# Minibinder variants against a major tail tube protein

The target was the major tail tube protein from Betaproteobacteria, possibly a single domain of it. Its site was a largely hydrophobic surface of strands and loops, with several lysines and arginines. All structures and binding outcomes here were predicted by computer, and none was measured.

Target sequence: MALPRTLRLFNVFVNGTEFVDEALELKLPKIAMKTEDYIGAGMPGTVKLLKSIESIELEHTYNGPLEVLIADFGAEKHDASLVRFMGSYSEEGSGTSQSVEIIVRGRHNEFDGGDAKGGENGNWKVKTDCTYYKMSVDGKEWLEIDVVHKLFKVMGVDRLAPHRKNVGML

Starting binder: SPAPALVKAELILMQQGSSEILKELFAEAALEAFKIDMKKELGLSLDDDDLDDEFEKEFKRIAKEAEEEVAAQ

In silico complex, binder last:
Amino acid sequence: MALPRTLRLFNVFVNGTEFVDEALELKLPKIAMKTEDYIGAGMPGTVKLLKSIESIELEHTYNGPLEVLIADFGAEKHDASLVRFMGSYSEEGSGTSQSVEIIVRGRHNEFDGGDAKGGENGNWKVKTDCTYYKMSVDGKEWLEIDVVHKLFKVMGVDRLAPHRKNVGML
Amino acid sequence: SPAPALVKAELILMQQGSSEILKELFAEAALEAFKIDMKKELGLSLDDDDLDDEFEKEFKRIAKEAEEEVAAQ
Repeated sequence: MALPRTLRLFNVFVNGTEFVDEALELKLPKIAMKTEDYIGAGMPGTVKLLKSIESIELEHTYNGPLEVLIADFGAEKHDASLVRFMGSYSEEGSGTSQSVEIIVRGRHNEFDGGDAKGGENGNWKVKTDCTYYKMSVDGKEWLEIDVVHKLFKVMGVDRLAPHRKNVGML
Repeated sequence: SPAPALVKAELILMQQGSSEILKELFAEAALEAFKIDMKKELGLSLDDDDLDDEFEKEFKRIAKEAEEEVAAQ
């Protein structure tokens, strides 16, 4: 049986401001890397590009509209919004739980208030294109990804640091 | 070889300290990290995808080993 890809959230901070009990769910992104051909200015043809992580998209659901998220909609900067999600998960019958914290920087590119003829307070969906993604479980960092700076850490080990050095990106 | 050993240690930590909900996301990231590590060890460019299927098969075998080791504890 496949596990659901959605966390149940219990708190959210937007640009440092706490919004207790507004966040309901966070759909976990798919993590993948891709190789792209690159044509640099003045180059006669394509050159191979550094492998990059695909754009990370989050879908997160709230029990009503959050003004600060709406205010950030359509921002010019790719990292205009800083959002911190907190949740927990406990498996049935085990008596244990894990705290999960997800920190992202990104740009919101979709707001959907559902199909109701008036807005519904429990069905606002936001899609965010993220350039920074960090997940911690029980206080320990599991993943840290920065698409712009080519940072890719898994359990604290940066897999792209030597590659950045080889091509001068540091 | 270091890459299989590193990713196995990471997967053991995941199995010991994680809920089932989080394992898929972590495994996706760990697979990409393993491919990067293997390409470095073999002297391949990171944009060389010729062996990606073979790396994925090896990753799945290592993930099964990690799961079995944790289950035997």

The 73-residue binder met the site with two helices and their adjoining loops. Each mutant was made from, and compared with, the best design so far, called the baseline.

Mutant 1. One would have expected L25W+D47I to bind far more weakly than the baseline. Binder L25, on helix 2, had sat among target L28, P29, I31, Y133, M135 and L143, while loop residue D47 had rested against target T35 and K48. The mutant had no reliable pose. Tryptophan may have crowded the pocket, but the two edits were not separated.

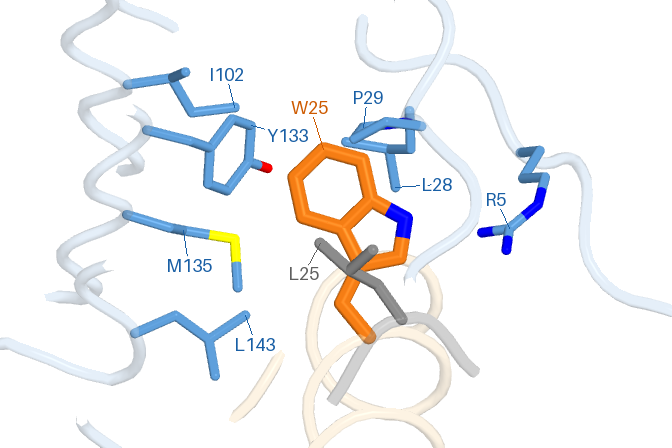
L25W laid onto the baseline pose near target L28, P29, Y133 and M135, with the old side chain gray, the new one orange and target residues blue. Dashes in these pictures mark polar contacts in a single prediction; only those that persist from model to model count as bonds in the text.

Mutant 2. The binder bearing L25H was predicted to stick far worse than the baseline. It could not be placed on the target with confidence. In this sequence, the more polar histidine apparently did not make up for leucine's hydrophobic packing.

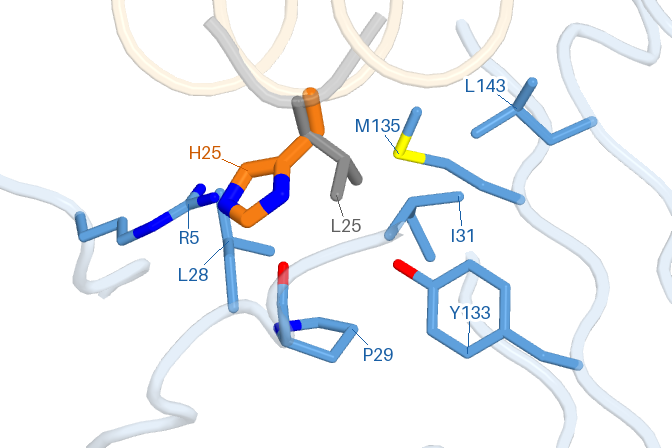
L25H overlaid on the baseline pose beside target P29, I31, Y133 and M135.

Mutant 3. Relative to the baseline, L13E strengthened the predicted association and was carried forward. On helix 1, leucine had only grazed target K140 and M155. Glutamate packed against both and formed a salt bridge with K140, a charge pairing that probably explained the gain. Binder L6 also gained contact with target R159, while binder K40 lost its hydrogen bond to that residue's backbone.

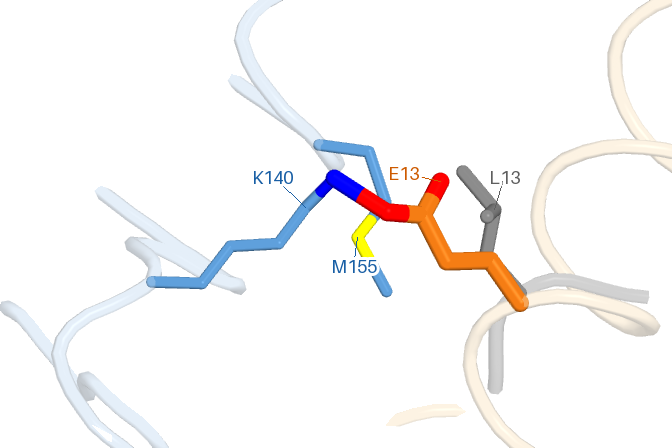
L13E with target K140 and M155.

Mutant 4. In the predictions, M14A+L25H seemed to bind far less strongly than the baseline. Binder M14, on helix 1, had lain against target W142, and binder L25 had occupied its pocket. No dependable pose emerged. Since L25H had already been costly alone, the loss could not be pinned on the shorter alanine.

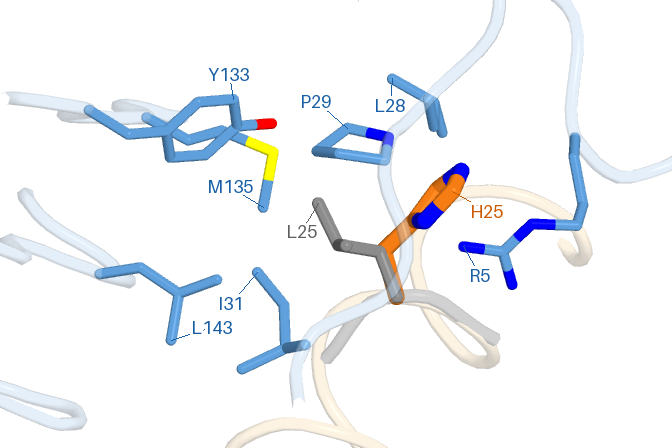
L25H from M14A+L25H, set on the baseline pose among target P29, I31, M135 and L143.

Mutant 5. L25H, now as a single edit on the E13 baseline, fell far short of it in computed binding. Leucine had touched target P29, I31, Y133, M135 and L143, whereas histidine's placement was again uncertain. The salt bridge added by binder E13 was evidently not enough to offset this edit.

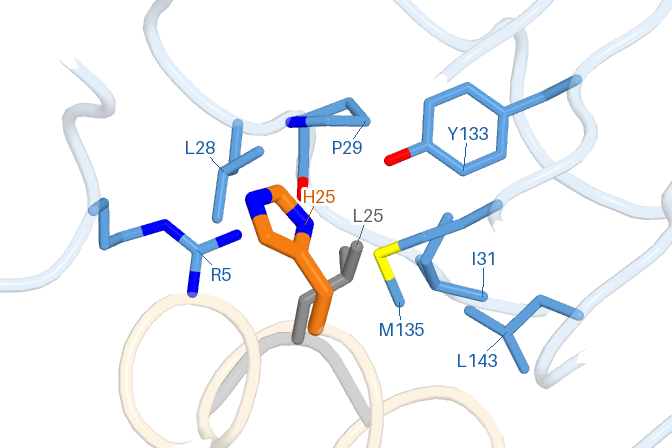
L25H superimposed on the baseline pose near target I31, Y133, M135 and L143.

Mutant 6. Once L6E+L46Y was made, the binder was expected to grip far more loosely than the baseline. On helix 1, E6 replaced leucine's packing against target R159 with a salt bridge. In the loop, Y46 kept contact with target H163 but exchanged K51 for L50. Elsewhere, binder S19 and F26 gained contacts, but I21 lost target L7, A29 lost target I31, and E28 lost its salt bridge to target R5. Those losses may have outweighed the gains, though neither edit was isolated.

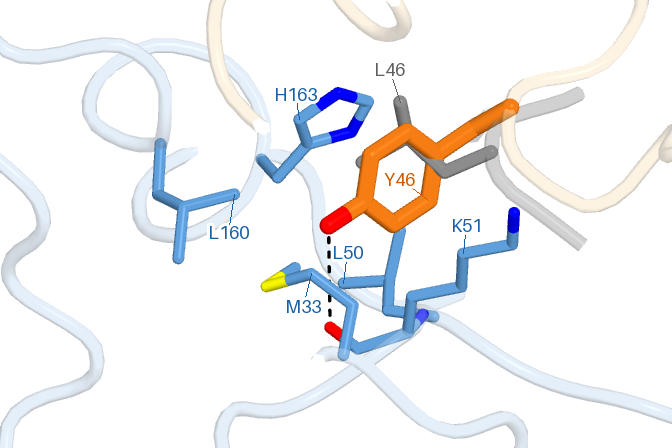
L46Y with target M33, L50, K51, L160 and H163.

Mutant 7. One would have expected D37E to bind much more weakly than the baseline. Binder D37, on helix 2, had packed against target R159 and formed a salt bridge with it. Glutamate kept the charge, yet gave no trustworthy pose, suggesting that its extra methylene did not suit the spacing.

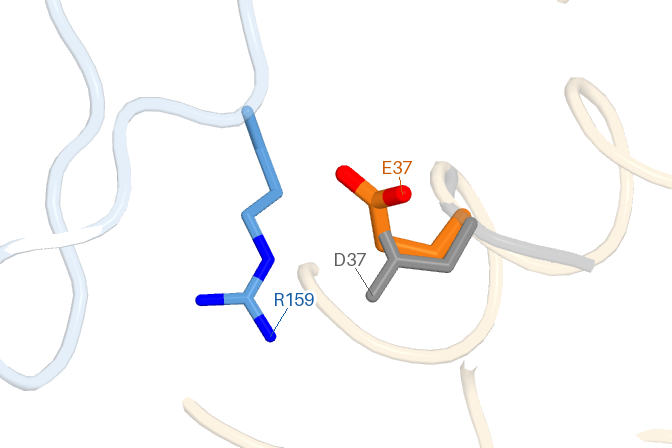
D37E laid onto the baseline pose beside target R159.

Mutant 8. The binder bearing E10D+L25Q was predicted to stick far worse than the baseline. Binder E10, on helix 1, had touched target M155 and paired with target R159. Aspartate shortened that reach, while glutamine put a flexible amide in leucine's pocket. Either could have been responsible, and the bound arrangement remained unresolved.

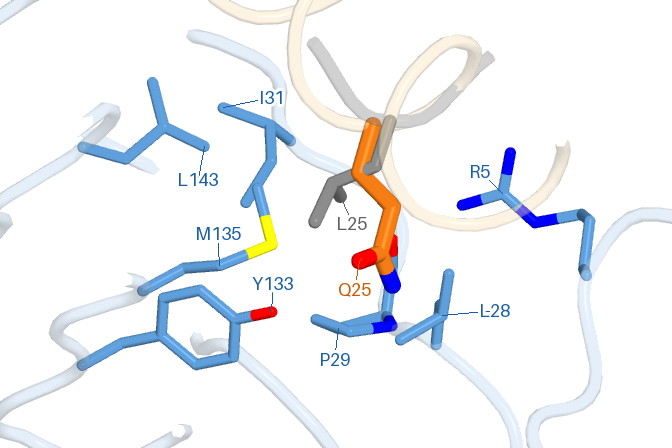
L25Q overlaid on the baseline pose among target P29, I31, Y133 and M135.

Mutant 9. Relative to the baseline, E13W+M14F greatly weakened the modelled association. Tryptophan removed the charge that had paired with target K140, and phenylalanine replaced the flexible methionine against target W142. Two adjacent rings may also have been hard to accommodate, but there was no reliable pose to show it.

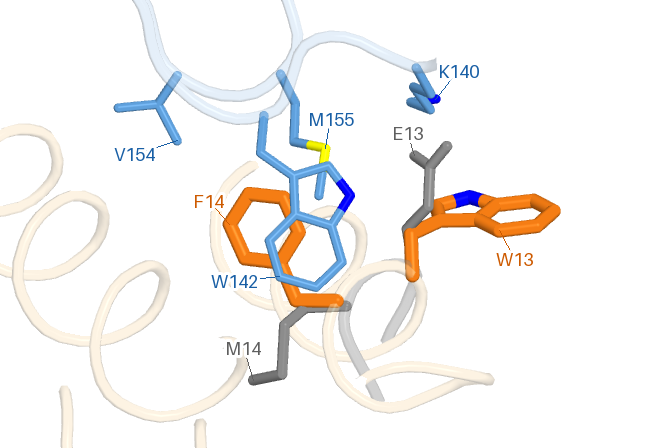
E13W+M14F set on the baseline pose near target K140, W142, V154 and M155.

Mutant 10. As modelled, E10Q seemed to bind far less strongly than the baseline. Glutamine still touched target M155 and made a hydrogen bond to the backbone of target V154, but the salt bridge to R159 was gone. Binder L6 and I21 lost contact with target R159 and L7 respectively, and binder S19 gained target Y89 but lost a backbone hydrogen bond to Q98. Because glutamine is close to glutamate in size, the missing charge was the likely cause.

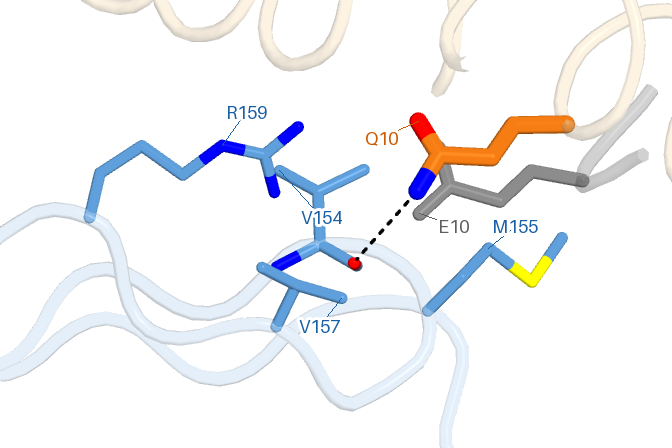
E10Q with target V154, M155, V157 and R159.

Mutant 11. L25D underperformed the baseline by a wide margin in predicted binding. No convincing complex was obtained. Burying a short, charged side chain where leucine had met target I31, M135 and L143 would probably have cost both packing and favorable interactions with water.

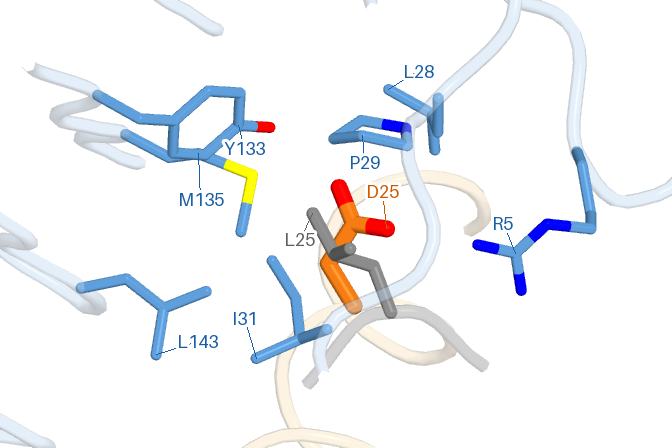
L25D superimposed on the baseline pose near target I31, Y133, M135 and L143.

Mutant 12. Once Q15F+L25H was made, the binder was expected to grip more tightly than the baseline, and both edits were kept. Binder H25 packed against target L28, P29, I31 and M135. It lacked leucine's contact with L143, but formed hydrogen bonds to target Y133 and the P29 backbone. Binder S18 traded packing against target W142 for a hydrogen bond to Q98. Only Q15F distinguished this design from mutant 5, so it made the difference when histidine was present. The contacts did not explain why, since neither Q15 nor F15, on helix 1, steadily touched the target. An effect on the binder's own helix packing was one possibility.

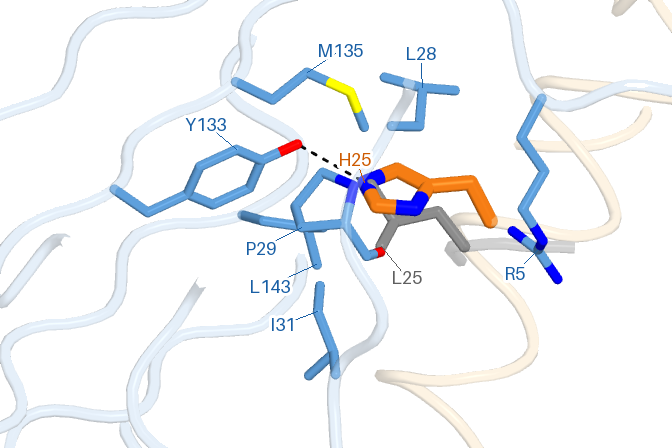
L25H with target L28, P29, I31, Y133 and M135.

Mutant 13. One would have expected M14A+I36V to bind more tightly than the baseline, and the pair was carried forward. Binder A14 still touched target W142. On helix 2, V36 retained target M33 and R159 but no longer reached F152, and neighboring D37 regained packing against R159. The smaller side chains may have let the helices settle more comfortably, though neither edit could be credited alone.

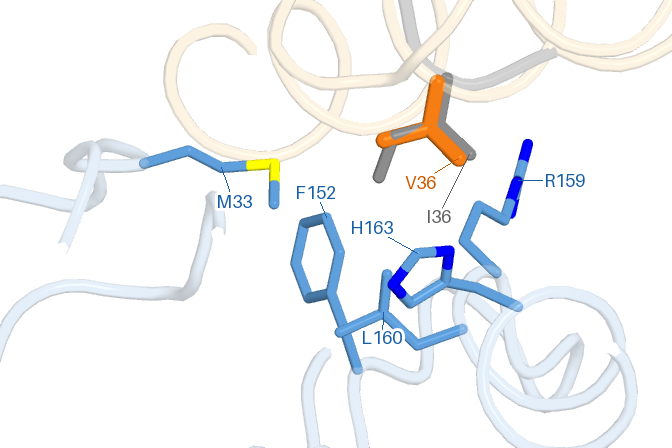
I36V with target M33, F152, R159, L160 and H163.

Mutant 14. The binder bearing S19I+D47F was predicted to stick much worse than the baseline. Binder S19 had touched target E91 and hydrogen-bonded to Q98, while binder D47 had touched target L49 and hydrogen-bonded to the K51 backbone. Hydrophobic side chains at these loop positions could not supply such bonds, a plausible cost, but the pose was uncertain and the edits were not separated.

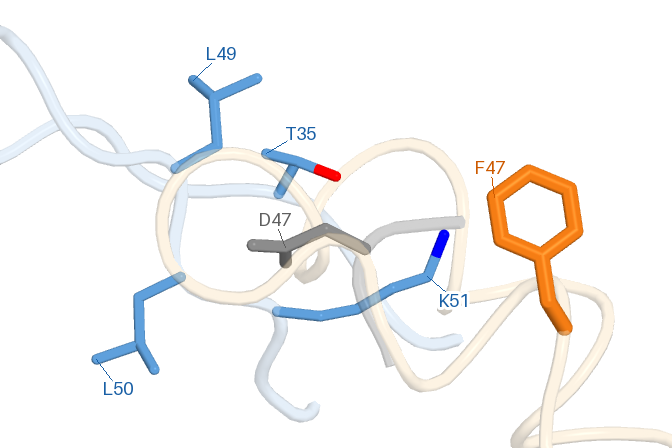
D47F laid onto the baseline pose near target T35, L49, L50 and K51.

Mutant 15. Relative to the baseline, E10H sharply weakened the predicted association. Glutamate had lain against target M155 and paired with R159, and the mutant found no dependable placement. As with E10Q, the result pointed to a need for negative charge here.

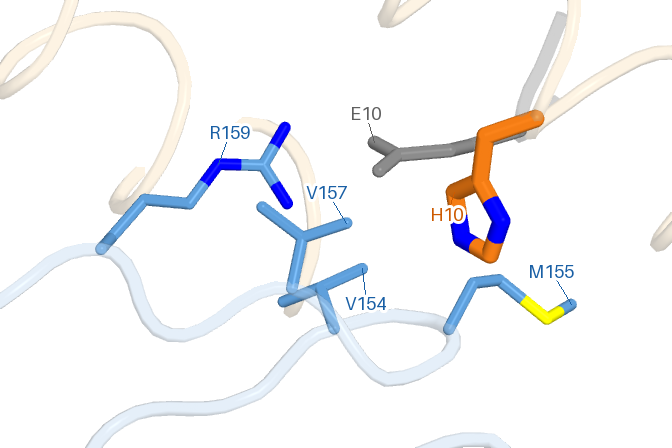
E10H overlaid on the baseline pose beside target V154, M155, V157 and R159.

The best design was mutant 13, carrying L13E+M14A+Q15F+L25H+I36V. It was predicted to bind far better than the start, with a confidently modelled interface.

Final binder: SPAPALVKAELIEAFQGSSEILKEHFAEAALEAFKVDMKKELGLSLDDDDLDDEFEKEFKRIAKEAEEEVAAQ

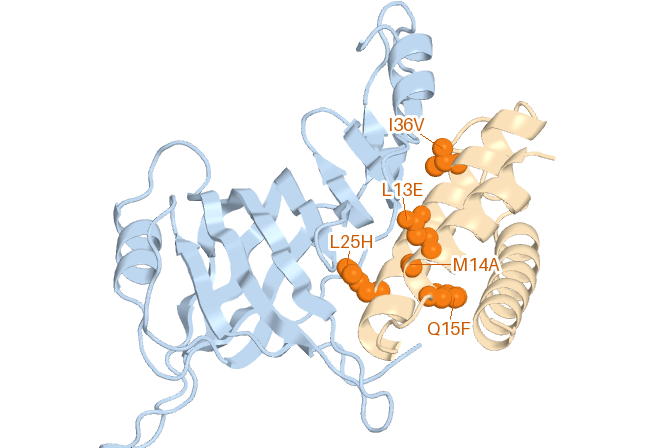
The whole final complex, with the target pale blue, the binder pale orange and side chains that differ from the start as orange spheres.

The predictions favored acidic binder residues facing the target's basic ones: E10 and D37 at R159, and E13 at K140. Length appeared to matter as well as charge, most clearly at position 37. Binder I21, L22, F26 and A29 supplied hydrophobic packing, and E28 and D49 paired with target R5 and K51, although none of these was varied. Position 25 suited leucine, or histidine hydrogen-bonded to target Y133 when binder F15 was present. Small side chains at 14 and 36 were favored as a pair, as was keeping polar S19 and D47 in the loops. The predictions argued against neutralizing E10, lengthening D37, and placing aspartate, or histidine without F15, at 25. Bulky aromatics at 13, 14, 25, 46 and 47 also fared poorly, though each was seen only alongside a second edit.